The binder, an antibody Fv, covers a surface of a bacterial cysteine methyltransferase formed by the C-terminal helix, its flanking loops and a patch from earlier in the chain.

Target: MSSKSPIRSSAAGKGRLRKKGGDAFAERVLKIVKKIPRGKVLTYGQVATLAGLPRAARVVGGILFKLGPESRLPWQRVINAQGKISTYRVGSGARQRALLEEEGHRFDRSGAVDLKAVRWWPAPKVLKELGIERDLAAVIRLRLDW

Starting Fv: VH: QVQLQQSGPGLVKPSGTLSLTCAVSGASISGGVYLSWVRQSPGRGLEWIGGIFSGVITYYSPSLKSRVTMSVDQPKNQFSLHLTSVTAADTAVYYCARIEQNNDYWGQGTLVTVSS VL: DIQLTQSPSSLSVSVGDRVTITCRASQARQFFLAWYQQKPGKAPKLLLYAGDFLGSGVPSRFSGSGSGTDFTLTISSLQPEDFATYYCQHFRFEIFFGGGTKVEIK

Numbering is sequential along each chain, and residues without a VH or VL label belong to the target. The helix presents nonpolar A138, V139 and L142 between charged D135 and R143, while P54 and R55 lie in the neighboring patch. All structures and changes in binding described here are computed, not measured. Each round mutates the parent, the best design so far.

## Round 1: VH 59

The model suggests that VH Y59K leaves affinity higher than before. The tyrosine has no steady partner, whereas the lysine forms a salt bridge with D135. Charge pairing is a plausible cause, although the pose also shifts. The mutation is kept.

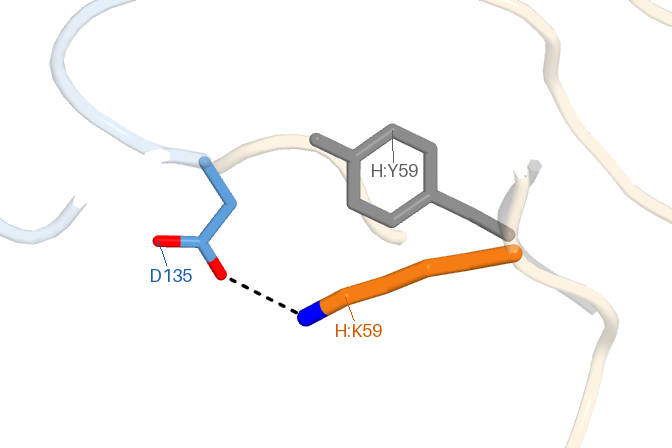
VH Y59K near D135, with the old binder laid onto the new pose, the old side chain gray, the new one orange and target residues blue. The close-ups each come from a single predicted structure, whose polar contacts are dashed; the text goes by what most predictions agree on, which may be fewer bonds.

## Round 2: VH 32, 55 and 100

VH G32N/G55A/E100K produces tighter predicted binding. In CDR-H1, a glycine that grazes L142 becomes an asparagine that lies against R141 and hydrogen-bonds to its backbone. VH 55 stays out of contact, and VH 100 loses a backbone hydrogen bond to R143. The pose shifts again, breaking the VH K59 salt bridge. All three mutations are kept, their separate contributions unknown.

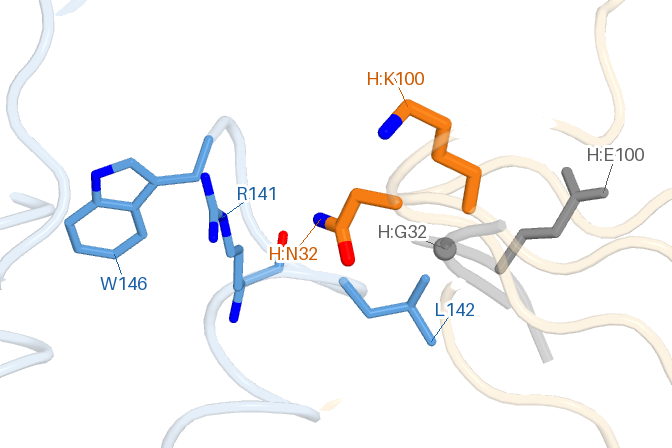
VH G32N/E100K with R141, L142 and W146.

## Round 3: VH 32 and 34, VL 29

The combination of VH N32I/Y34P and VL R29L severely compromises predicted affinity. No reliable pose emerges, so only the old contacts offer clues. Isoleucine cannot make the asparagine's side-chain hydrogen bond to R141, proline removes a ring from L142, and leucine cannot replace the VL R29 salt bridge with E133. The parent stands.

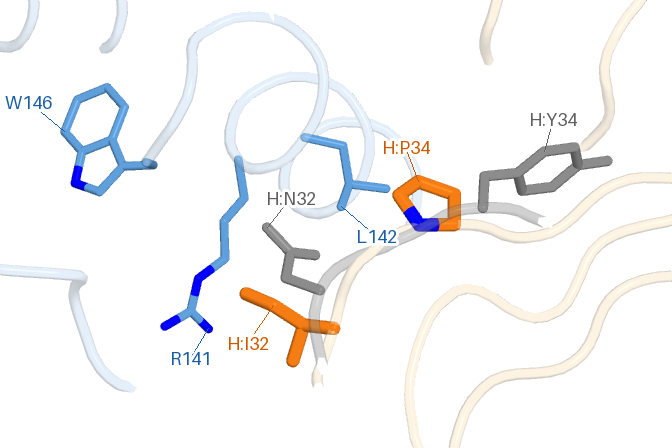
VH N32I/Y34P with R141, L142 and W146.

## Round 4: VL 49

With VL Y49E in place, predicted binding is far weaker than for the parent. This framework tyrosine rests against R143, and the variant cannot be placed with confidence. Although glutamate complements arginine in charge, the site seems to need an aromatic face for the arginine to lie on. The tyrosine stays.

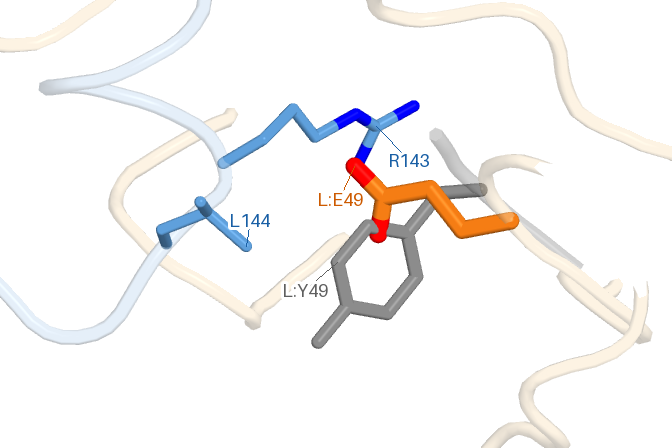
VL Y49E with R143 and L144, the variant laid onto the parent's pose.

## Round 5: VH 53 and 101

The model suggests that VH F53Y/Q101G raises affinity. The VH 53 ring still covers A138 and L142. In CDR-H3, glycine gives up the glutamine's contacts with D145 but retains the backbone hydrogen bonds to L142 and R143. VH K100 now forms a salt bridge with D145, perhaps using the vacated space. Both mutations carry forward.

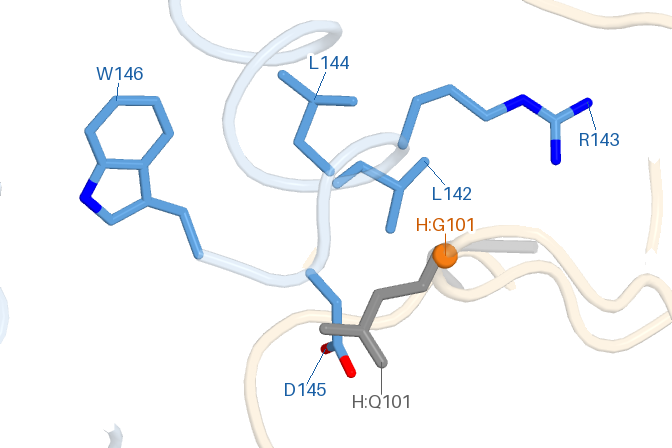
VH Q101G with L142, R143, L144, D145 and W146.

## Round 6: VL 29 and 92

VL R29I/R92Y produces much weaker predicted binding. The arginines pair with E133 and D135, respectively. The isoleucine finds no partner, while the tyrosine hydrogen-bonds to E133 and the L136 backbone and touches D135, L136 and V139. These neutral contacts apparently cannot offset removing both positive charges from the helix's acidic end. The pair is rejected.

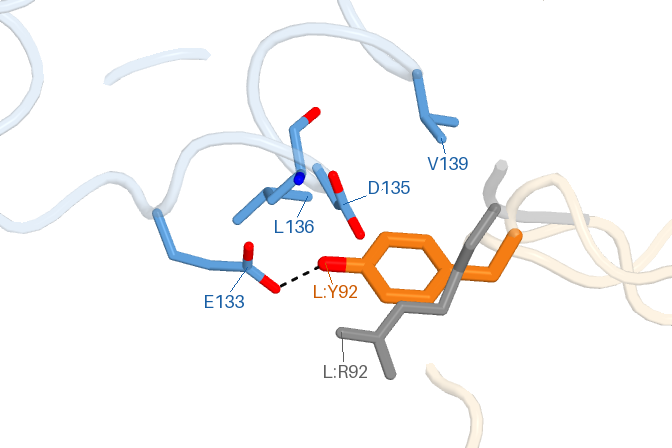
VL R92Y with E133, D135, L136 and V139.

## Round 7: VH 100 and VL 32

Combining VH K100N with VL F32L lowers predicted affinity. The short, neutral asparagine loses the salt bridge with D145. The leucine keeps the phenylalanine's contacts with L136 and V139 but no longer reaches D135. The lost ion pair is a likely cost, though it is not tested alone. The parent is unchanged.

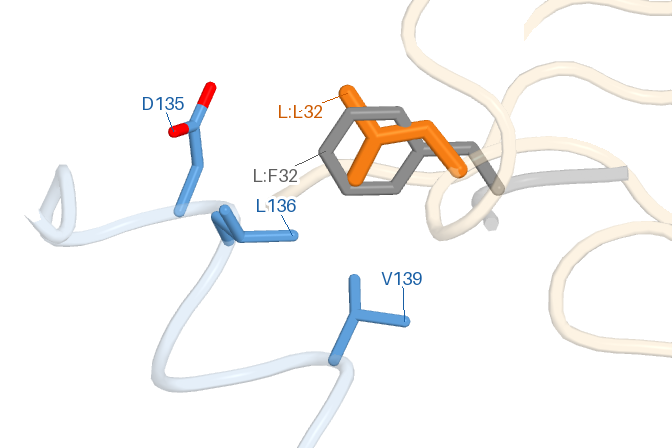
VL F32L with D135, L136 and V139.

## Round 8: VL 53

With VL F53R in place, predicted binding is about the same as for the parent. The CDR-L2 ring sits on P54, whereas the arginine only brushes P54 and L144. Polar contacts elsewhere both form and break, perhaps cancelling out. The phenylalanine appears dispensable but is retained.

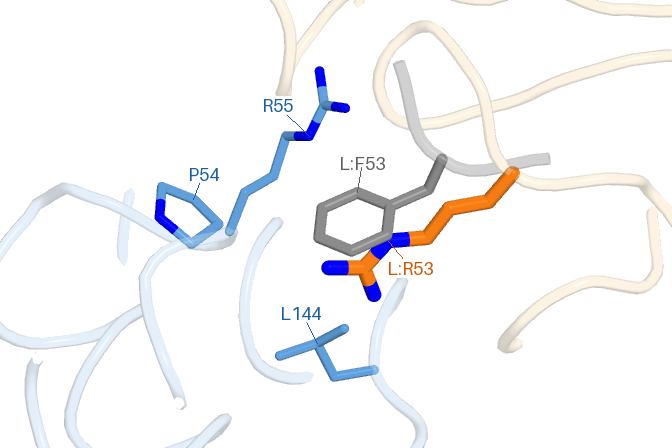
VL F53R with P54, R55 and L144.

## Round 9: VH 99 and 104, VL 91

The model suggests that VH I99L/D104Y with VL F91L leaves affinity far lower. VH L99 still meets L142, but VH Y104 forfeits the salt bridge with R143, and VL L91 loses the ring's contacts with L142 and R143. The pose shifts, and the VH G101 hydrogen bond to R143 disappears. Stripping R143 of partners probably explains much of the drop. All three mutations are discarded.

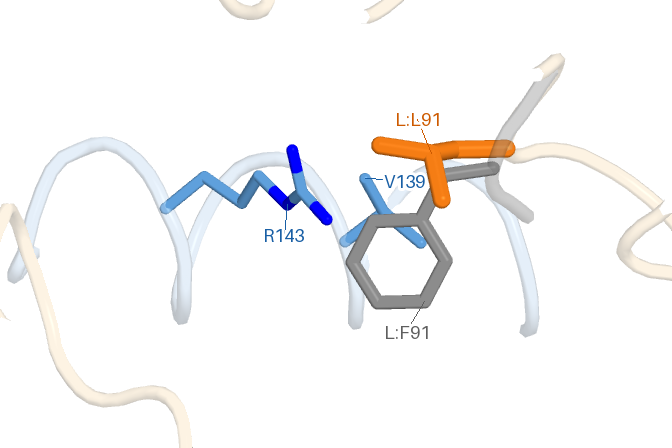
VL F91L with V139 and R143, the old binder laid onto the new pose.

## Round 10: VL 34 and 53

VL A34D/F53W produces weaker predicted binding. Where alanine scarcely reaches R143, aspartate forms a salt bridge, but the VL Y36 hydrogen bond to R143 is lost. The tryptophan leaves P54, and the pose shifts. R143 already pairs with VH D104, so another carboxylate may not repay the cost of shedding its water. Neither mutation is kept.

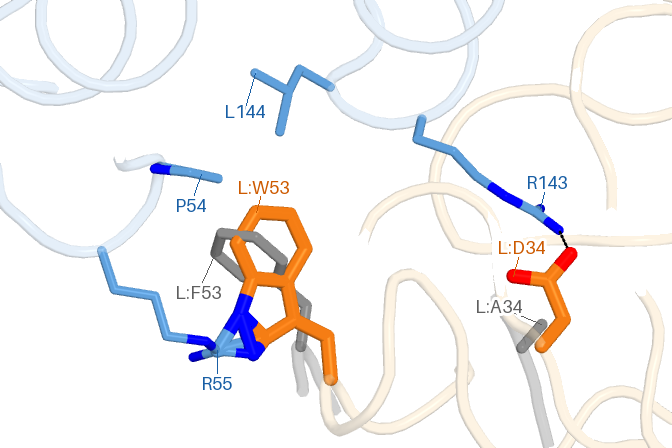
VL A34D/F53W with P54, R55, R143 and L144.

## Round 11: VH 99

The VH I99V mutation leaves predicted affinity essentially intact. Valine contacts L142 just as isoleucine does, suggesting that the extra carbon contributes little. The parent keeps its isoleucine.

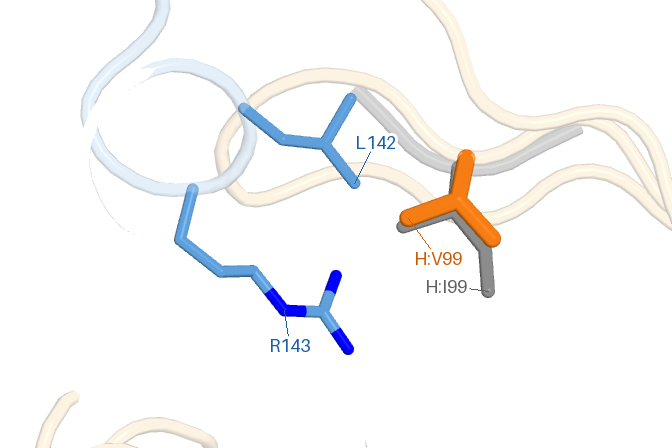
VH I99V with L142 and R143.

## Round 12: VH 101 and VL 32

With VH G101Q and VL F32Y in place, predicted binding is weaker than for the parent. The restored glutamine rests on R143 and D145, and VH K100 loses its packing against D145. The tyrosine gives up D135 but adds hydrogen bonds to E133 and the L136 backbone. Crowding near D145 or the cost of burying a hydroxyl could outweigh those gains. Both are dropped.

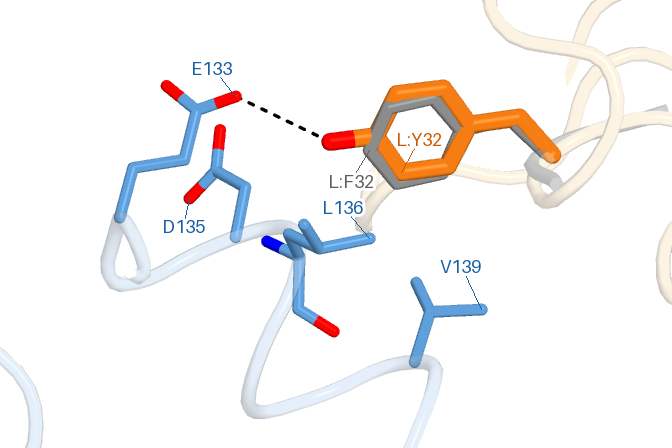
VL F32Y with E133, D135, L136 and V139.

## Round 13: VH 32 and 53

The model suggests that VH N32D/Y53W leaves affinity about where it was. Aspartate trades the hydrogen bond to the R141 backbone for a salt bridge with its side chain. Tryptophan covers A138 and L142 as before and extends to V139. Both sites seem to tolerate these related residues, unless opposing effects cancel. The parent remains.

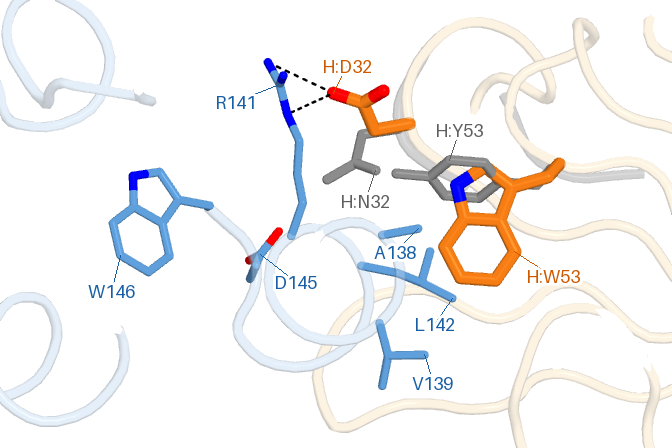
VH N32D/Y53W with A138, V139, R141, L142, D145 and W146.

## Round 14: VL 32 and 92

VL F32W/R92S produces weaker predicted binding. Despite its size, the tryptophan holds only L136, losing D135 and V139. The serine touches D135 but cannot form the arginine's salt bridge. Poorer fit, lost charge or both may be responsible, and the pair is set aside.

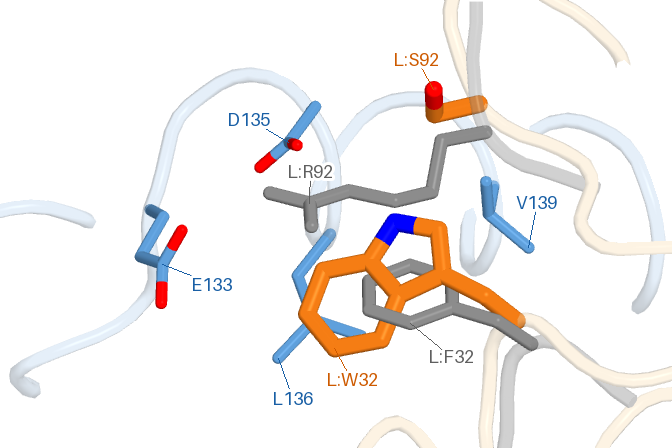
VL F32W/R92S with E133, D135, L136 and V139.

## Round 15: VL 32 and 93

The VL F32L/F93L pair boosts predicted affinity. VL L32 again holds L136 and V139 without D135, while VL L93 in CDR-L3 adds V139 to the old contacts with D135 and A138. VH K59 regains its salt bridge with D135 as VL R29 and VL R92 lose theirs. Flexible leucines may fit this stretch of helix better than rings do. Both are kept, and their success points further toward VH K100N as the liability in round 7.

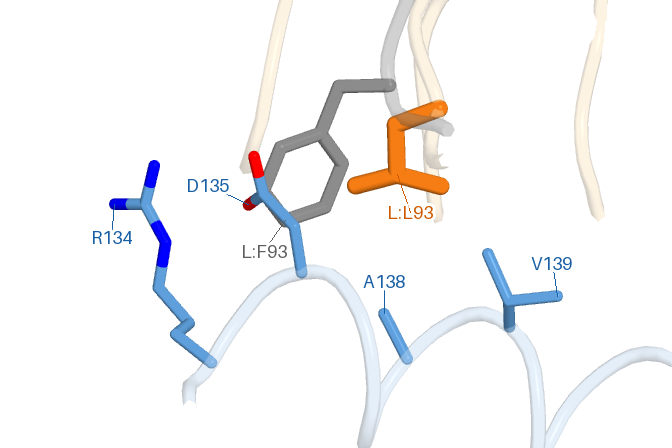
VL F93L with R134, D135, A138 and V139.

## Round 16: VL 29 and 49

With VL R29I/Y49W in place, predicted binding is stronger than for the parent. VL R29 now only grazes L136, so its replacement by a noncontacting isoleucine sacrifices no salt bridge, unlike in round 6. The tryptophan preserves an aromatic face against R143 and also reaches L144, a plausible source of the gain. Both mutations are adopted.

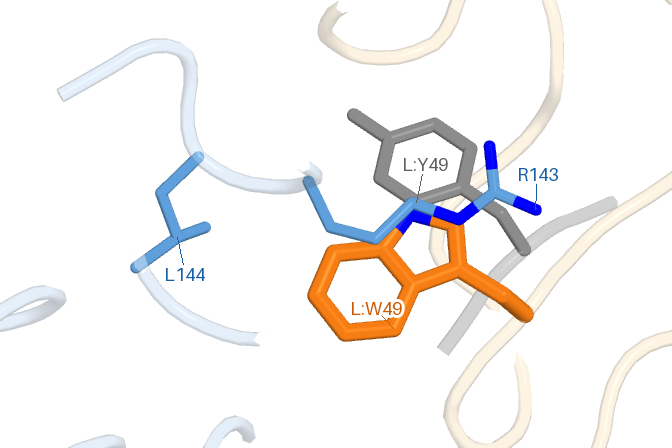
VL Y49W with R143 and L144.

## Round 17: VL 31 and 93

The model suggests that VL F31L/L93I lowers affinity. The CDR-L1 phenylalanine spans T49, G52, P54 and I140, whereas leucine loses T49 and I140 and picks up L136. VL I93 keeps the same partners as before. The smaller side chain at VL 31 is thus the likelier cause, and neither mutation is retained.

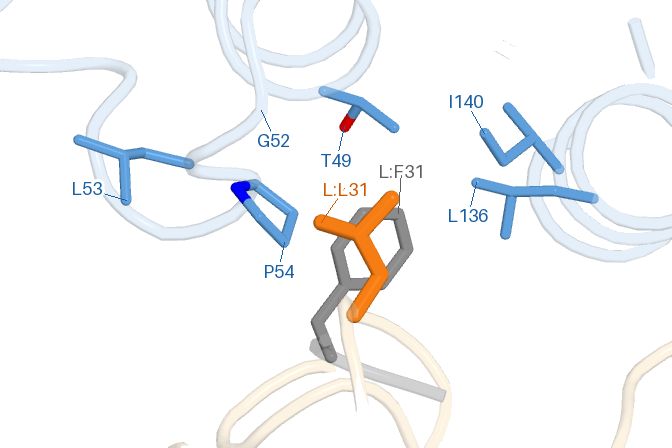
VL F31L with T49, G52, L53, P54, L136 and I140.

## What the target favors

The best design comes from round 16 and is predicted to bind far better than the start, with a confidently modelled interface. It carries VH G32N/F53Y/G55A/Y59K/E100K/Q101G and VL R29I/F32L/Y49W/F93L.

Final Fv: VH: QVQLQQSGPGLVKPSGTLSLTCAVSGASISGNVYLSWVRQSPGRGLEWIGGIYSAVITKYSPSLKSRVTMSVDQPKNQFSLHLTSVTAADTAVYYCARIKGNNDYWGQGTLVTVSS VL: DIQLTQSPSSLSVSVGDRVTITCRASQAIQFLLAWYQQKPGKAPKLLLWAGDFLGSGVPSRFSGSGSGTDFTLTISSLQPEDFATYYCQHFRLEIFFGGGTKVEIK

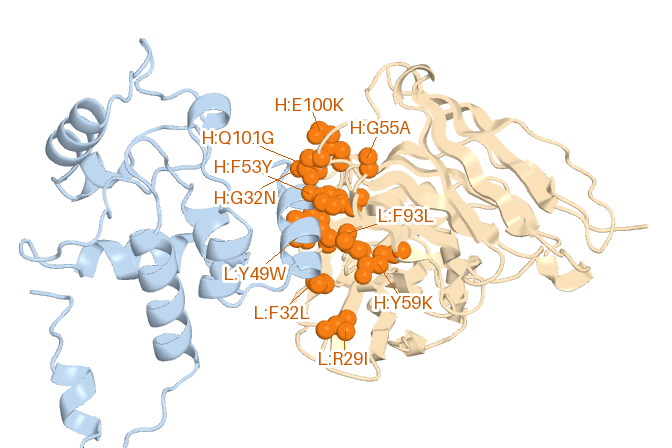
The final complex, with the target pale blue, the binder pale orange and side chains that differ from the start as orange spheres.

The predictions favor an interface centered on L142 and R143. L142 takes rings at VH 34, VH 53 and VL 91, with isoleucine or valine at VH 99. R143 takes an aromatic residue at VL 49, a carboxylate at VH 104 and a hydrogen bond from VL Y36. Glycine at VH 101 suffices for the backbone hydrogen bonds to both.

Around this center, the model favors leucines at VL 32 and VL 93 against the helix, a phenylalanine at VL 31 linking I140 to the P54 patch, and asparagine or aspartate at VH 32 beside R141. Positive side chains at VH 59, VL 92 and VH 100 complement D135, E133 and D145, respectively.

The predictions argue against replacing the VL 49 ring with an acid. Less certainly, because these mutations come in combinations, they also disfavor a bulkier ring at VL 32, another acid at VL 34, and removing the charges at VL 92, VH 100 or VH 104.